# Mutating a minibinder against a Bacillota lipoprotein

The target is a lipoprotein from Bacillota, possibly a single domain of it: MALVVLVGLYGCAQQQEPGPQKNTGWTEVAIDTGKAKLLQEEVDNGHRPGLLDPHQVIYEFLEGQLKISGSEVQEIKEVDEKVKGLPEGKVIQVTLHDGKVLQLSLVQPVRKGPTGIWQVEGYRFLK

The starting binder is: SREEMLEILKKVVEIFEVEGDESKAKDLFYKNFLGYPKIADNFVDYVRNRDREALEKAFEEVEKEFGN

Co-folded model of the target and the binder:
Amino acid sequence: MALVVLVGLYGCAQQQEPGPQKNTGWTEVAIDTGKAKLLQEEVDNGHRPGLLDPHQVIYEFLEGQLKISGSEVQEIKEVDEKVKGLPEGKVIQVTLHDGKVLQLSLVQPVRKGPTGIWQVEGYRFLK
Amino acid sequence: SREEMLEILKKVVEIFEVEGDESKAKDLFYKNFLGYPKIADNFVDYVRNRDREALEKAFEEVEKEFGN
């Protein structure tokens, strides 16, 4: 009998909002392997060479996915961090003119090396 | 304006060839030319392969895009 009375109280306590949280985790960006292979074939045939250039991929992702114009970017630099599960990936830190800082994780999902296309696999905001 | 965009591309080339700073040249380029694939594809071929014909085509595409 006492157990039934307390169930409602536990439910209410579980809905309590936490205090402010820092956004420190990575947001995953799904990579479609089949689509990536088709893009790699286009590049291998001499089309869309910009996909071989991490700089172009970074600016395209910022504008297309995050709605961050290239004019908002103060600095882009590679940083020496590892992304869990993808040790060959590059971590790129982006500093914006407004003081925001984010990181992108770039990988080559089809082929490694100078002929492989780049894609963003994740991002996170640091501040 | 076409003149402004041509001057930007000239500066990009100066940074790349004279200063030797590929990263800085690319940053300036993409901040200004991201939405122009005919210009960008030729620029990438120029930088990756030192393809002077691709550089000439990049300048031609800037003139076409901004000079009609």

All the structures and binding effects here come from computation, not from measurement.

## Mutant 1: Asp45 to tyrosine

Tyrosine in place of the binder's Asp45: a better binder, by prediction. On helix 3, the aspartate only grazes the target's Pro49. Tyrosine rests against that proline and hydrogen bonds to the target backbone at Gly46. Aromatic rings pair well with proline, and the longer reach probably helps too. This mutant becomes the template, the best design so far and the base for further mutations.

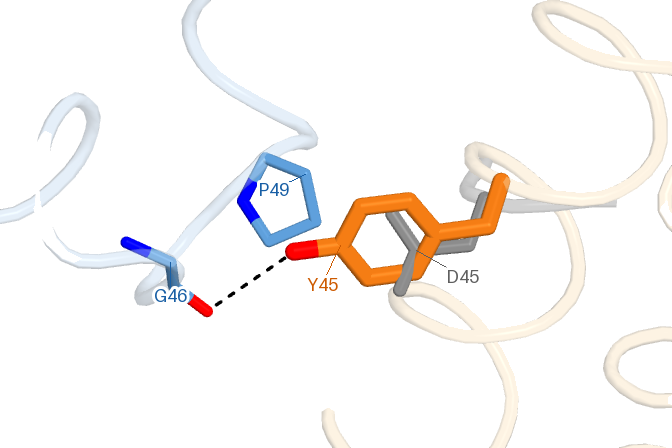
Tyrosine (orange) in place of Asp45 (gray), with the target's Gly46 and Pro49 in blue. Each close-up shows one of several predicted models, with close polar atoms joined by dashes; the discussion ignores those that don't recur across predictions.

## Mutant 2: Asp27 to leucine

With leucine in place of Asp27, the target is predicted to be bound far worse than by the template. From helix 2, the aspartate hydrogen bonds to the target's His55 and Tyr59, which a leucine side chain cannot do. No reliable bound structure emerges, so blaming those bonds is only a guess. The template keeps Asp27.

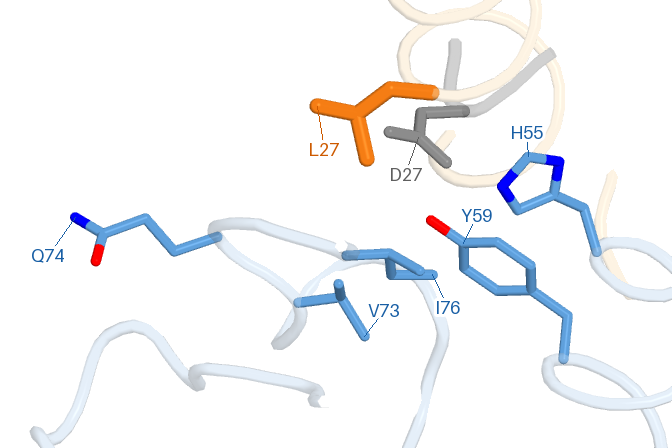
Leucine in place of Asp27, with the target's His55, Tyr59 and Val73.

## Mutant 3: Lys31 to asparagine

According to the prediction, asparagine in place of Lys31 makes the binder much worse at holding the target. This helix 2 lysine lies against the target's Tyr59, Gly70 and Val73 and hydrogen bonds to the Val73 backbone. Asparagine, probably too short, only skims that patch. The binder's Ser23 also loses its bond to target His55, and binder Tyr30 its packing against target Asp53. Lys31 stays.

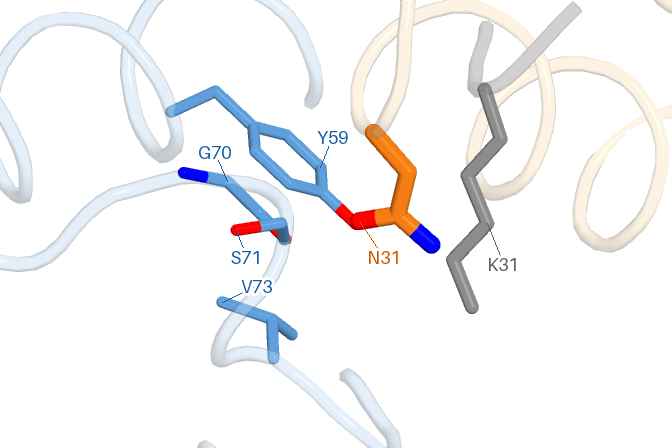
Asparagine in place of Lys31, with the target's Tyr59, Gly70, Ser71 and Val73.

## Mutant 4: Asp27 to asparagine

Bearing asparagine in place of Asp27, the binder is expected to bind far less strongly. The neutral amide keeps the hydrogen bond to the target's His55 but trades Tyr59 for the backbone of Ile76. Elsewhere, the binder's Ser23 and Tyr45 lose their bonds to target His55 and Gly46, respectively. Even this similar-sized residue may shift how the binder sits, and it is dropped.

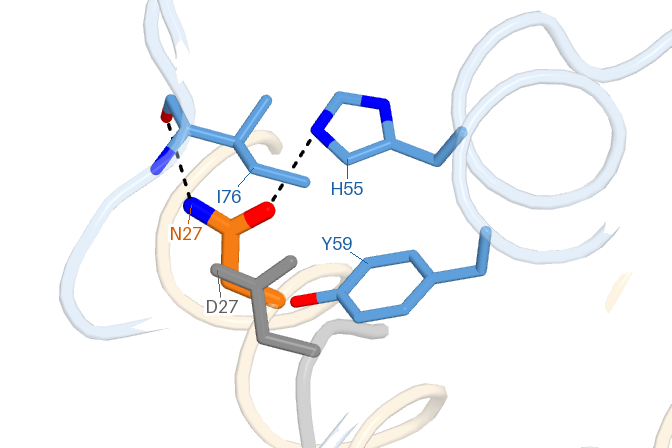
Asparagine in place of Asp27, with the target's His55, Tyr59 and Ile76.

## Mutant 5: Lys31 to phenylalanine

Phenylalanine in place of Lys31: a much worse predicted binder. The ring contacts the target's Gly70 and Ser71 but gives up Tyr59 and Val73, including the backbone hydrogen bond. A rigid, uncharged ring seems a poor substitute for a flexible chain ending in an amine. The template is unchanged.

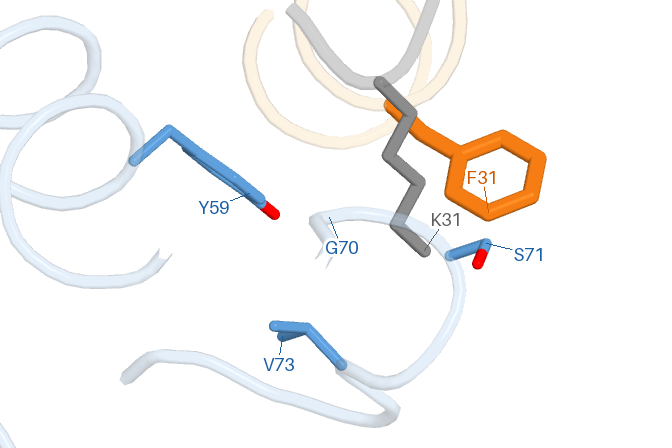
Phenylalanine in place of Lys31, with the target's Tyr59, Gly70, Ser71 and Val73.

## Mutant 6: Ala40 to lysine

With lysine in place of Ala40, the target is expected to be bound better than by the template. The alanine, on helix 3, hardly reaches the target's Gln56. Lysine lies along that glutamine and forms a salt bridge with target Glu60. These gains apparently outweigh the hydrogen bonds lost from binder Ser23 to target His55 and from binder Tyr30 to target Gln56. Lys40 joins Tyr45 in the template.

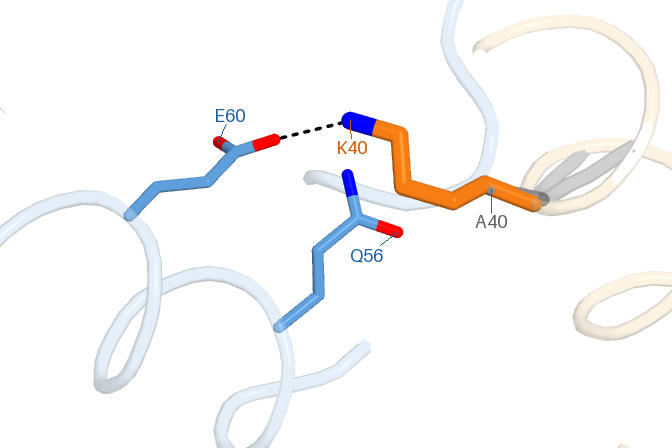
Lysine in place of Ala40, with the target's Gln56 and Glu60.

## Mutant 7: Asp27 to leucine, with Lys40 present

On the updated template, leucine in place of Asp27 is predicted to make the binder worse at holding the target. It exchanges hydrogen bonds to the target's His55 and Tyr59 for nonpolar contact with Tyr59 and Val73. The binder's Lys31, a helical turn away, loses its packing against Tyr59 and its bond to Val73, so the neighbors may compete for that patch. The mutant is set aside.

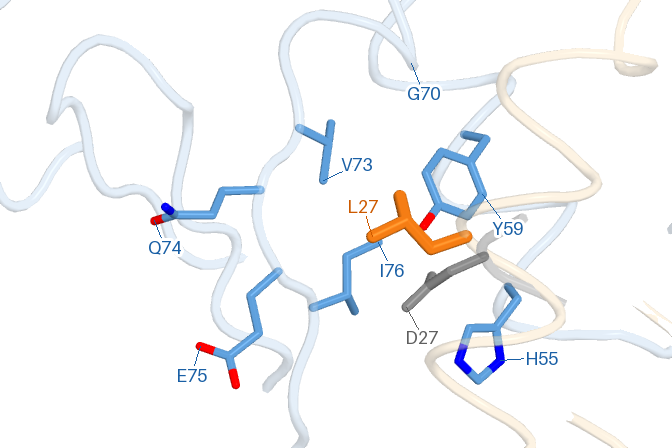
Leucine in place of Asp27, with the target's His55, Tyr59, Gly70 and Val73.

## Mutant 8: Val44 to leucine

Carrying leucine in place of Val44, the binder is computed to bind much less strongly. The helix 3 valine sits against the target's Pro49 and Gly50. Glycine allows a close approach, so there may be no room for a longer side chain, though the mutant's placement is too uncertain to confirm that. Val44 stays.

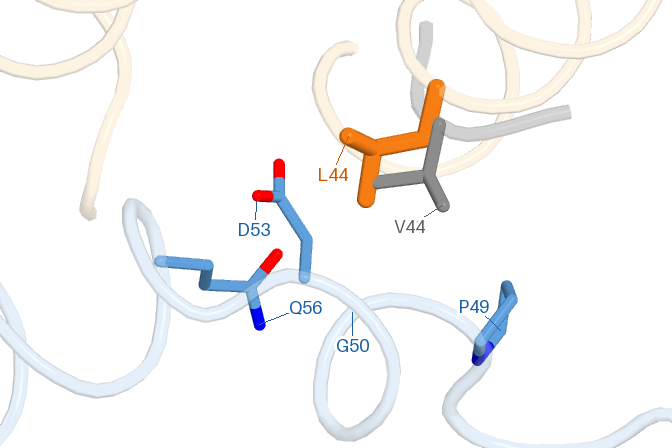
Leucine in place of Val44, with the target's Pro49, Gly50, Asp53 and Gln56.

## Mutant 9: Asp27 to leucine, Pro37 to serine

Leucine in place of Asp27 plus serine in place of Pro37: a better binder in the prediction. Leu27 again meets the target's Tyr59 and Val73, at the same cost to binder Lys31. This time, binder Ser23 gains a hydrogen bond to the target's Ile76 backbone, and binder Tyr30 regains its bond to target Gln56.

Only Ser37 separates this design from mutant 7, yet neither proline nor serine there makes steady contact with the target. The effect is presumably indirect, perhaps through a more adaptable start to helix 3. Serine is not tested alone, and both mutations enter the template.

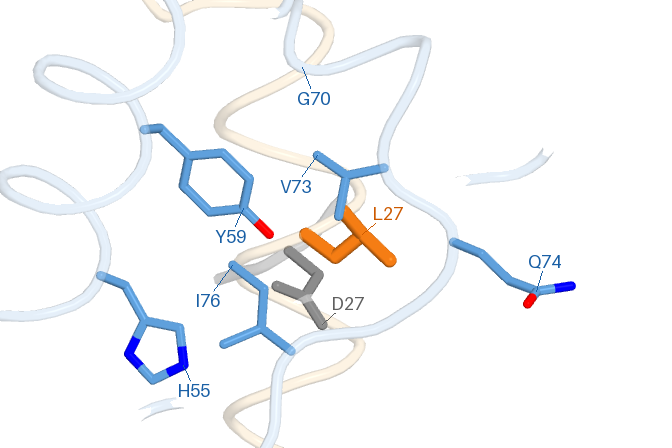
Leucine in place of Asp27, with the target's His55, Tyr59, Val73 and Ile76.

## Mutant 10: Lys31 to methionine

With methionine in place of Lys31, the modelled target is bound far worse than by the template. The lysine now rests against the target's Gly70 and Ser71. Methionine is similarly long and flexible but uncharged, which hints that the amine matters even without its earlier hydrogen bond. The mutant gives no dependable complex to check this against, and Lys31 remains.

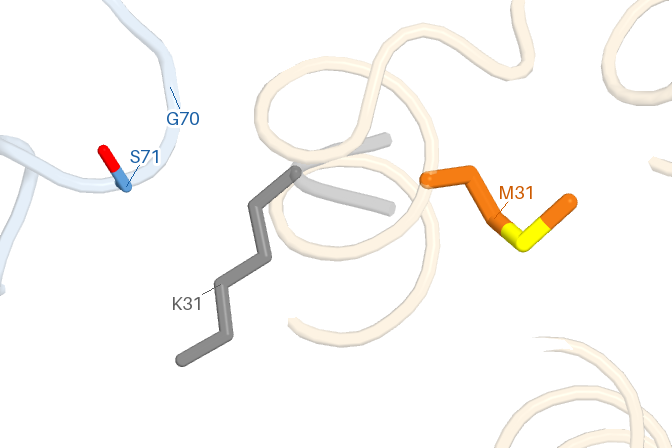
Methionine in place of Lys31, overlaid on the template's pose, with the target's Gly70 and Ser71.

## Mutant 11: Leu27 to phenylalanine

By the prediction, phenylalanine in place of Leu27 leaves the binder far worse at holding the target. Both residues are hydrophobic, but the ring may be too bulky for the spot leucine fills against the target's Tyr59 and Val73. That is tentative, since no convincing binding mode appears. Leu27 is kept.

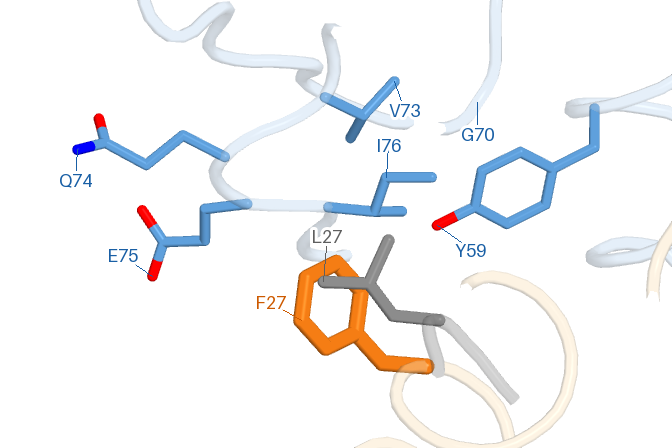
Phenylalanine in place of Leu27, with the target's Tyr59, Val73 and Ile76.

## Mutant 12: Tyr45 to glutamate

Bearing glutamate in place of Tyr45, the binder is predicted to bind much more weakly. Glutamate still touches the target's Pro49, but the bond to the Gly46 backbone disappears. A carboxylate offers neither a broad ring face nor a hydrogen bond donor, which plausibly explains the drop. Tyr45 stays.

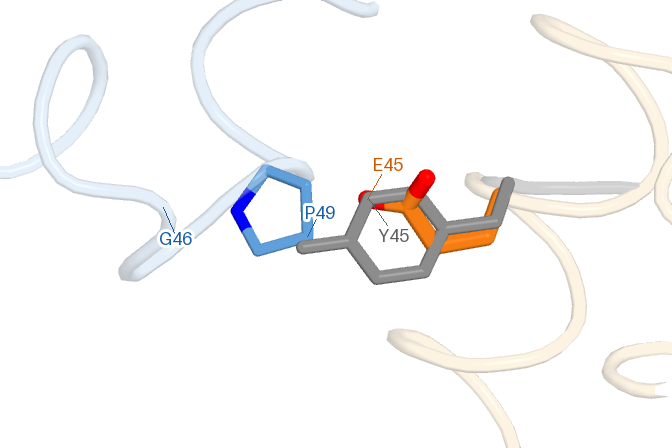
Glutamate in place of Tyr45, with the target's Gly46 and Pro49.

## Mutant 13: Arg48 to proline

Proline in place of Arg48: a far worse binder, as computed. The arginine leans on the target's Leu52 and hydrogen bonds to the backbone of Pro114 in a target loop. Proline lacks both the reach and the donor groups, and it may also distort helix 3. The mutant cannot be placed reliably and is discarded.

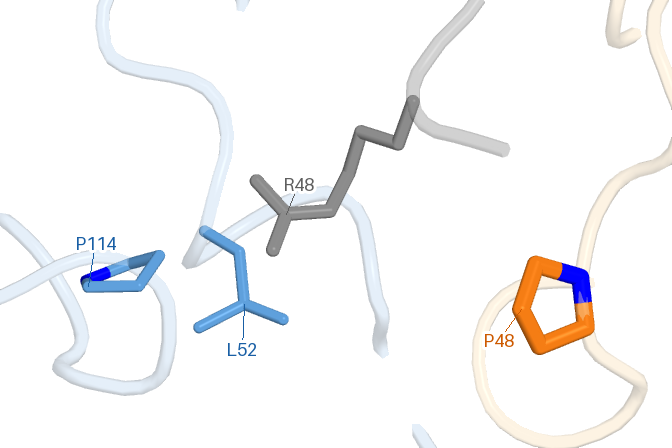
Proline in place of Arg48, overlaid on the template's pose, with the target's Leu52 and Pro114.

## Mutant 14: Leu34 to methionine, Tyr45 to phenylalanine

With methionine in place of Leu34 and phenylalanine in place of Tyr45, the target is predicted to be held much less well than by the template. Leu34, in a binder loop, nestles against the target's Tyr59, Glu60 and Glu63, whereas methionine misses Glu63. Phenylalanine keeps target Pro49 but, lacking the hydroxyl, loses the bond to Gly46. Binder Leu27 also comes off target Tyr59 and Val73, and binder Lys31 off target Gly70. Either mutation could be responsible, and neither is kept.

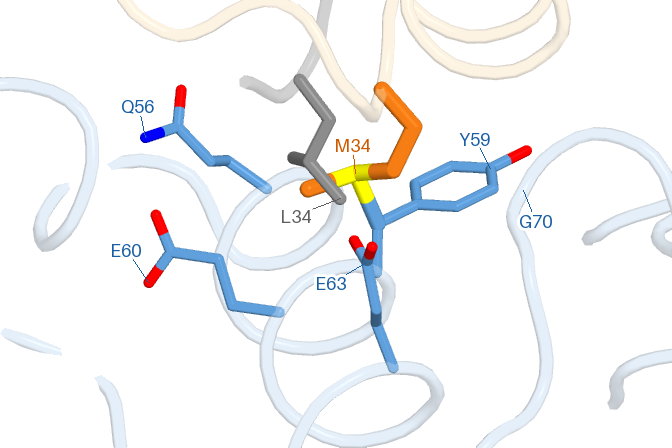
Methionine in place of Leu34, with the target's Tyr59, Glu60 and Glu63.

## Mutant 15: Leu34 to glutamine, Asp41 to glycine

Glutamine in place of Leu34 and glycine in place of Asp41 are together predicted to make the binder much worse at holding the target. Glutamine puts a polar group at a packing position. Glycine removes the side chain touching the target's Pro49 and may loosen helix 3. No trustworthy complex results, and the two effects cannot be separated. The template stands.

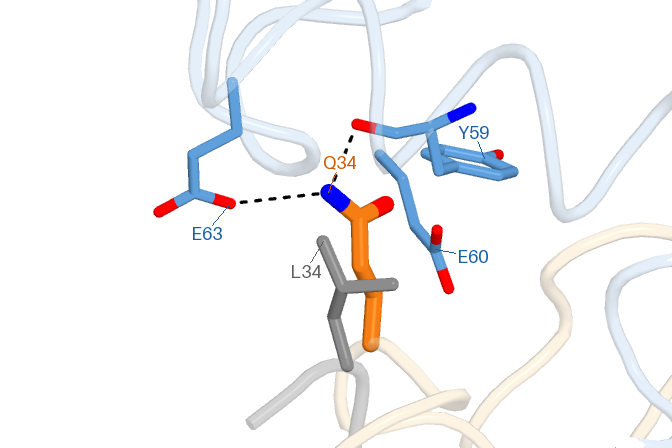
Glutamine in place of Leu34, with the target's Tyr59, Glu60 and Glu63.

## Mutant 16: Tyr45 to alanine

Carrying alanine in place of Tyr45, the binder is expected to bind far less strongly. The methyl group keeps no lasting contact with the target, leaving both Gly46 and Pro49 beyond its reach. This supports the idea that tyrosine's ring and hydroxyl do useful work, and the template retains it.

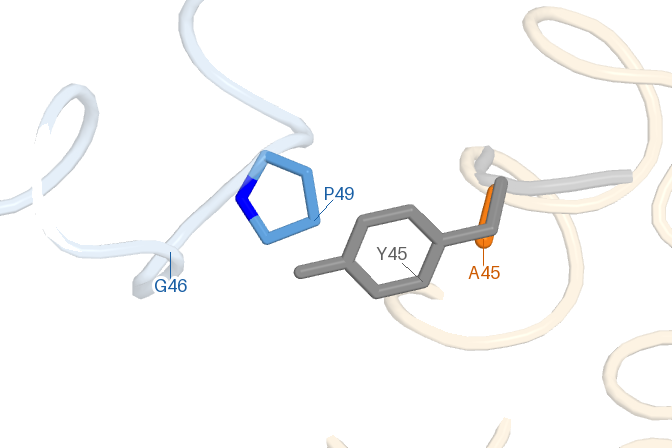
Alanine in place of Tyr45, with the target's Gly46 and Pro49.

## Mutant 17: Asp41 to phenylalanine, Arg48 to isoleucine

Phenylalanine in place of Asp41 with isoleucine in place of Arg48: a much worse binder, by prediction. The ring might crowd the target's Pro49, and isoleucine's side chain cannot hydrogen bond to target Pro114. The bound arrangement is uncertain, so contacts cannot say which matters more. Both mutations are dropped.

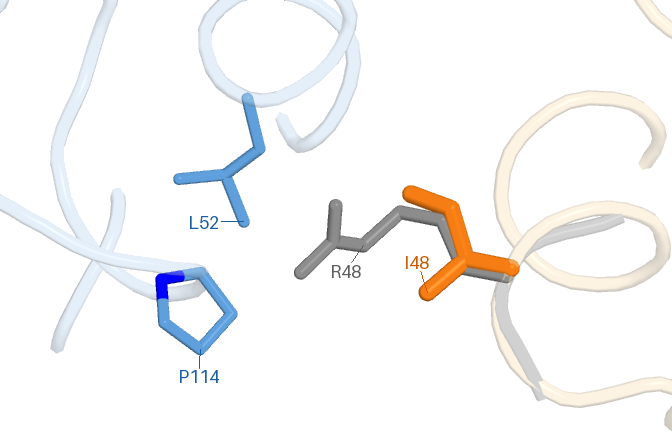
Isoleucine in place of Arg48, with the target's Leu52 and Pro114.

## What this target wants from a binder

The best design is mutant 9, predicted to bind far better than the start. It carries tyrosine in place of Asp45, lysine in place of Ala40, leucine in place of Asp27 and serine in place of Pro37.

Its sequence is: SREEMLEILKKVVEIFEVEGDESKAKLLFYKNFLGYSKIKDNFVYYVRNRDREALEKAFEEVEKEFGN

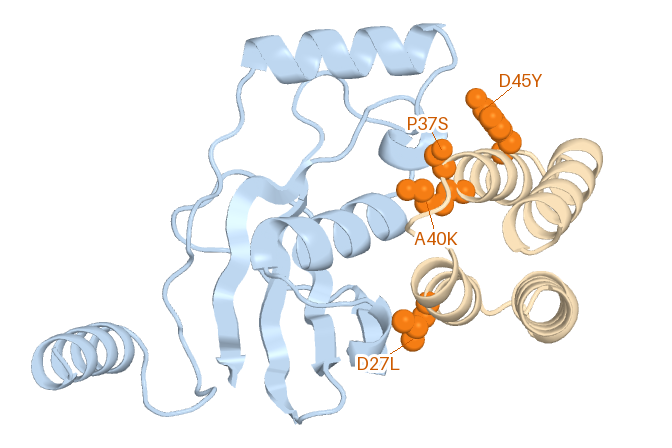
The final complex, with the target pale blue, the binder pale orange and the mutated side chains as orange spheres.

On binder helix 2 and the following loop, the predictions favor Leu27, Tyr30 and Leu34 gathered around the target's Tyr59, with Lys31 beside target Gly70 and Ser71. Leu27 is favored only alongside Ser37; with Pro37, aspartate does better. Polar contacts complete this side, as binder Lys26 forms a salt bridge with target Asp53, Tyr30 bonds to target Asp53 and Gln56, and Ser23 bonds to the target's Ile76 backbone. These three binder residues are never mutated, so their importance is inferred from contacts alone.

On helix 3, the predictions favor a long, positive Lys40 facing the target's Glu60, and compact Asp41 and Val44 against target Pro49. They also favor side chains that both pack and hydrogen bond to the target's loop backbone, as Tyr45 does at target Gly46 and Arg48 at target Pro114.

They argue against asparagine or phenylalanine at binder position 27, uncharged replacements for Lys31, leucine at 44, small or acidic residues at 45, and proline at 48. Changes at 34 and 41 also fare badly, though they are tested only in double mutants.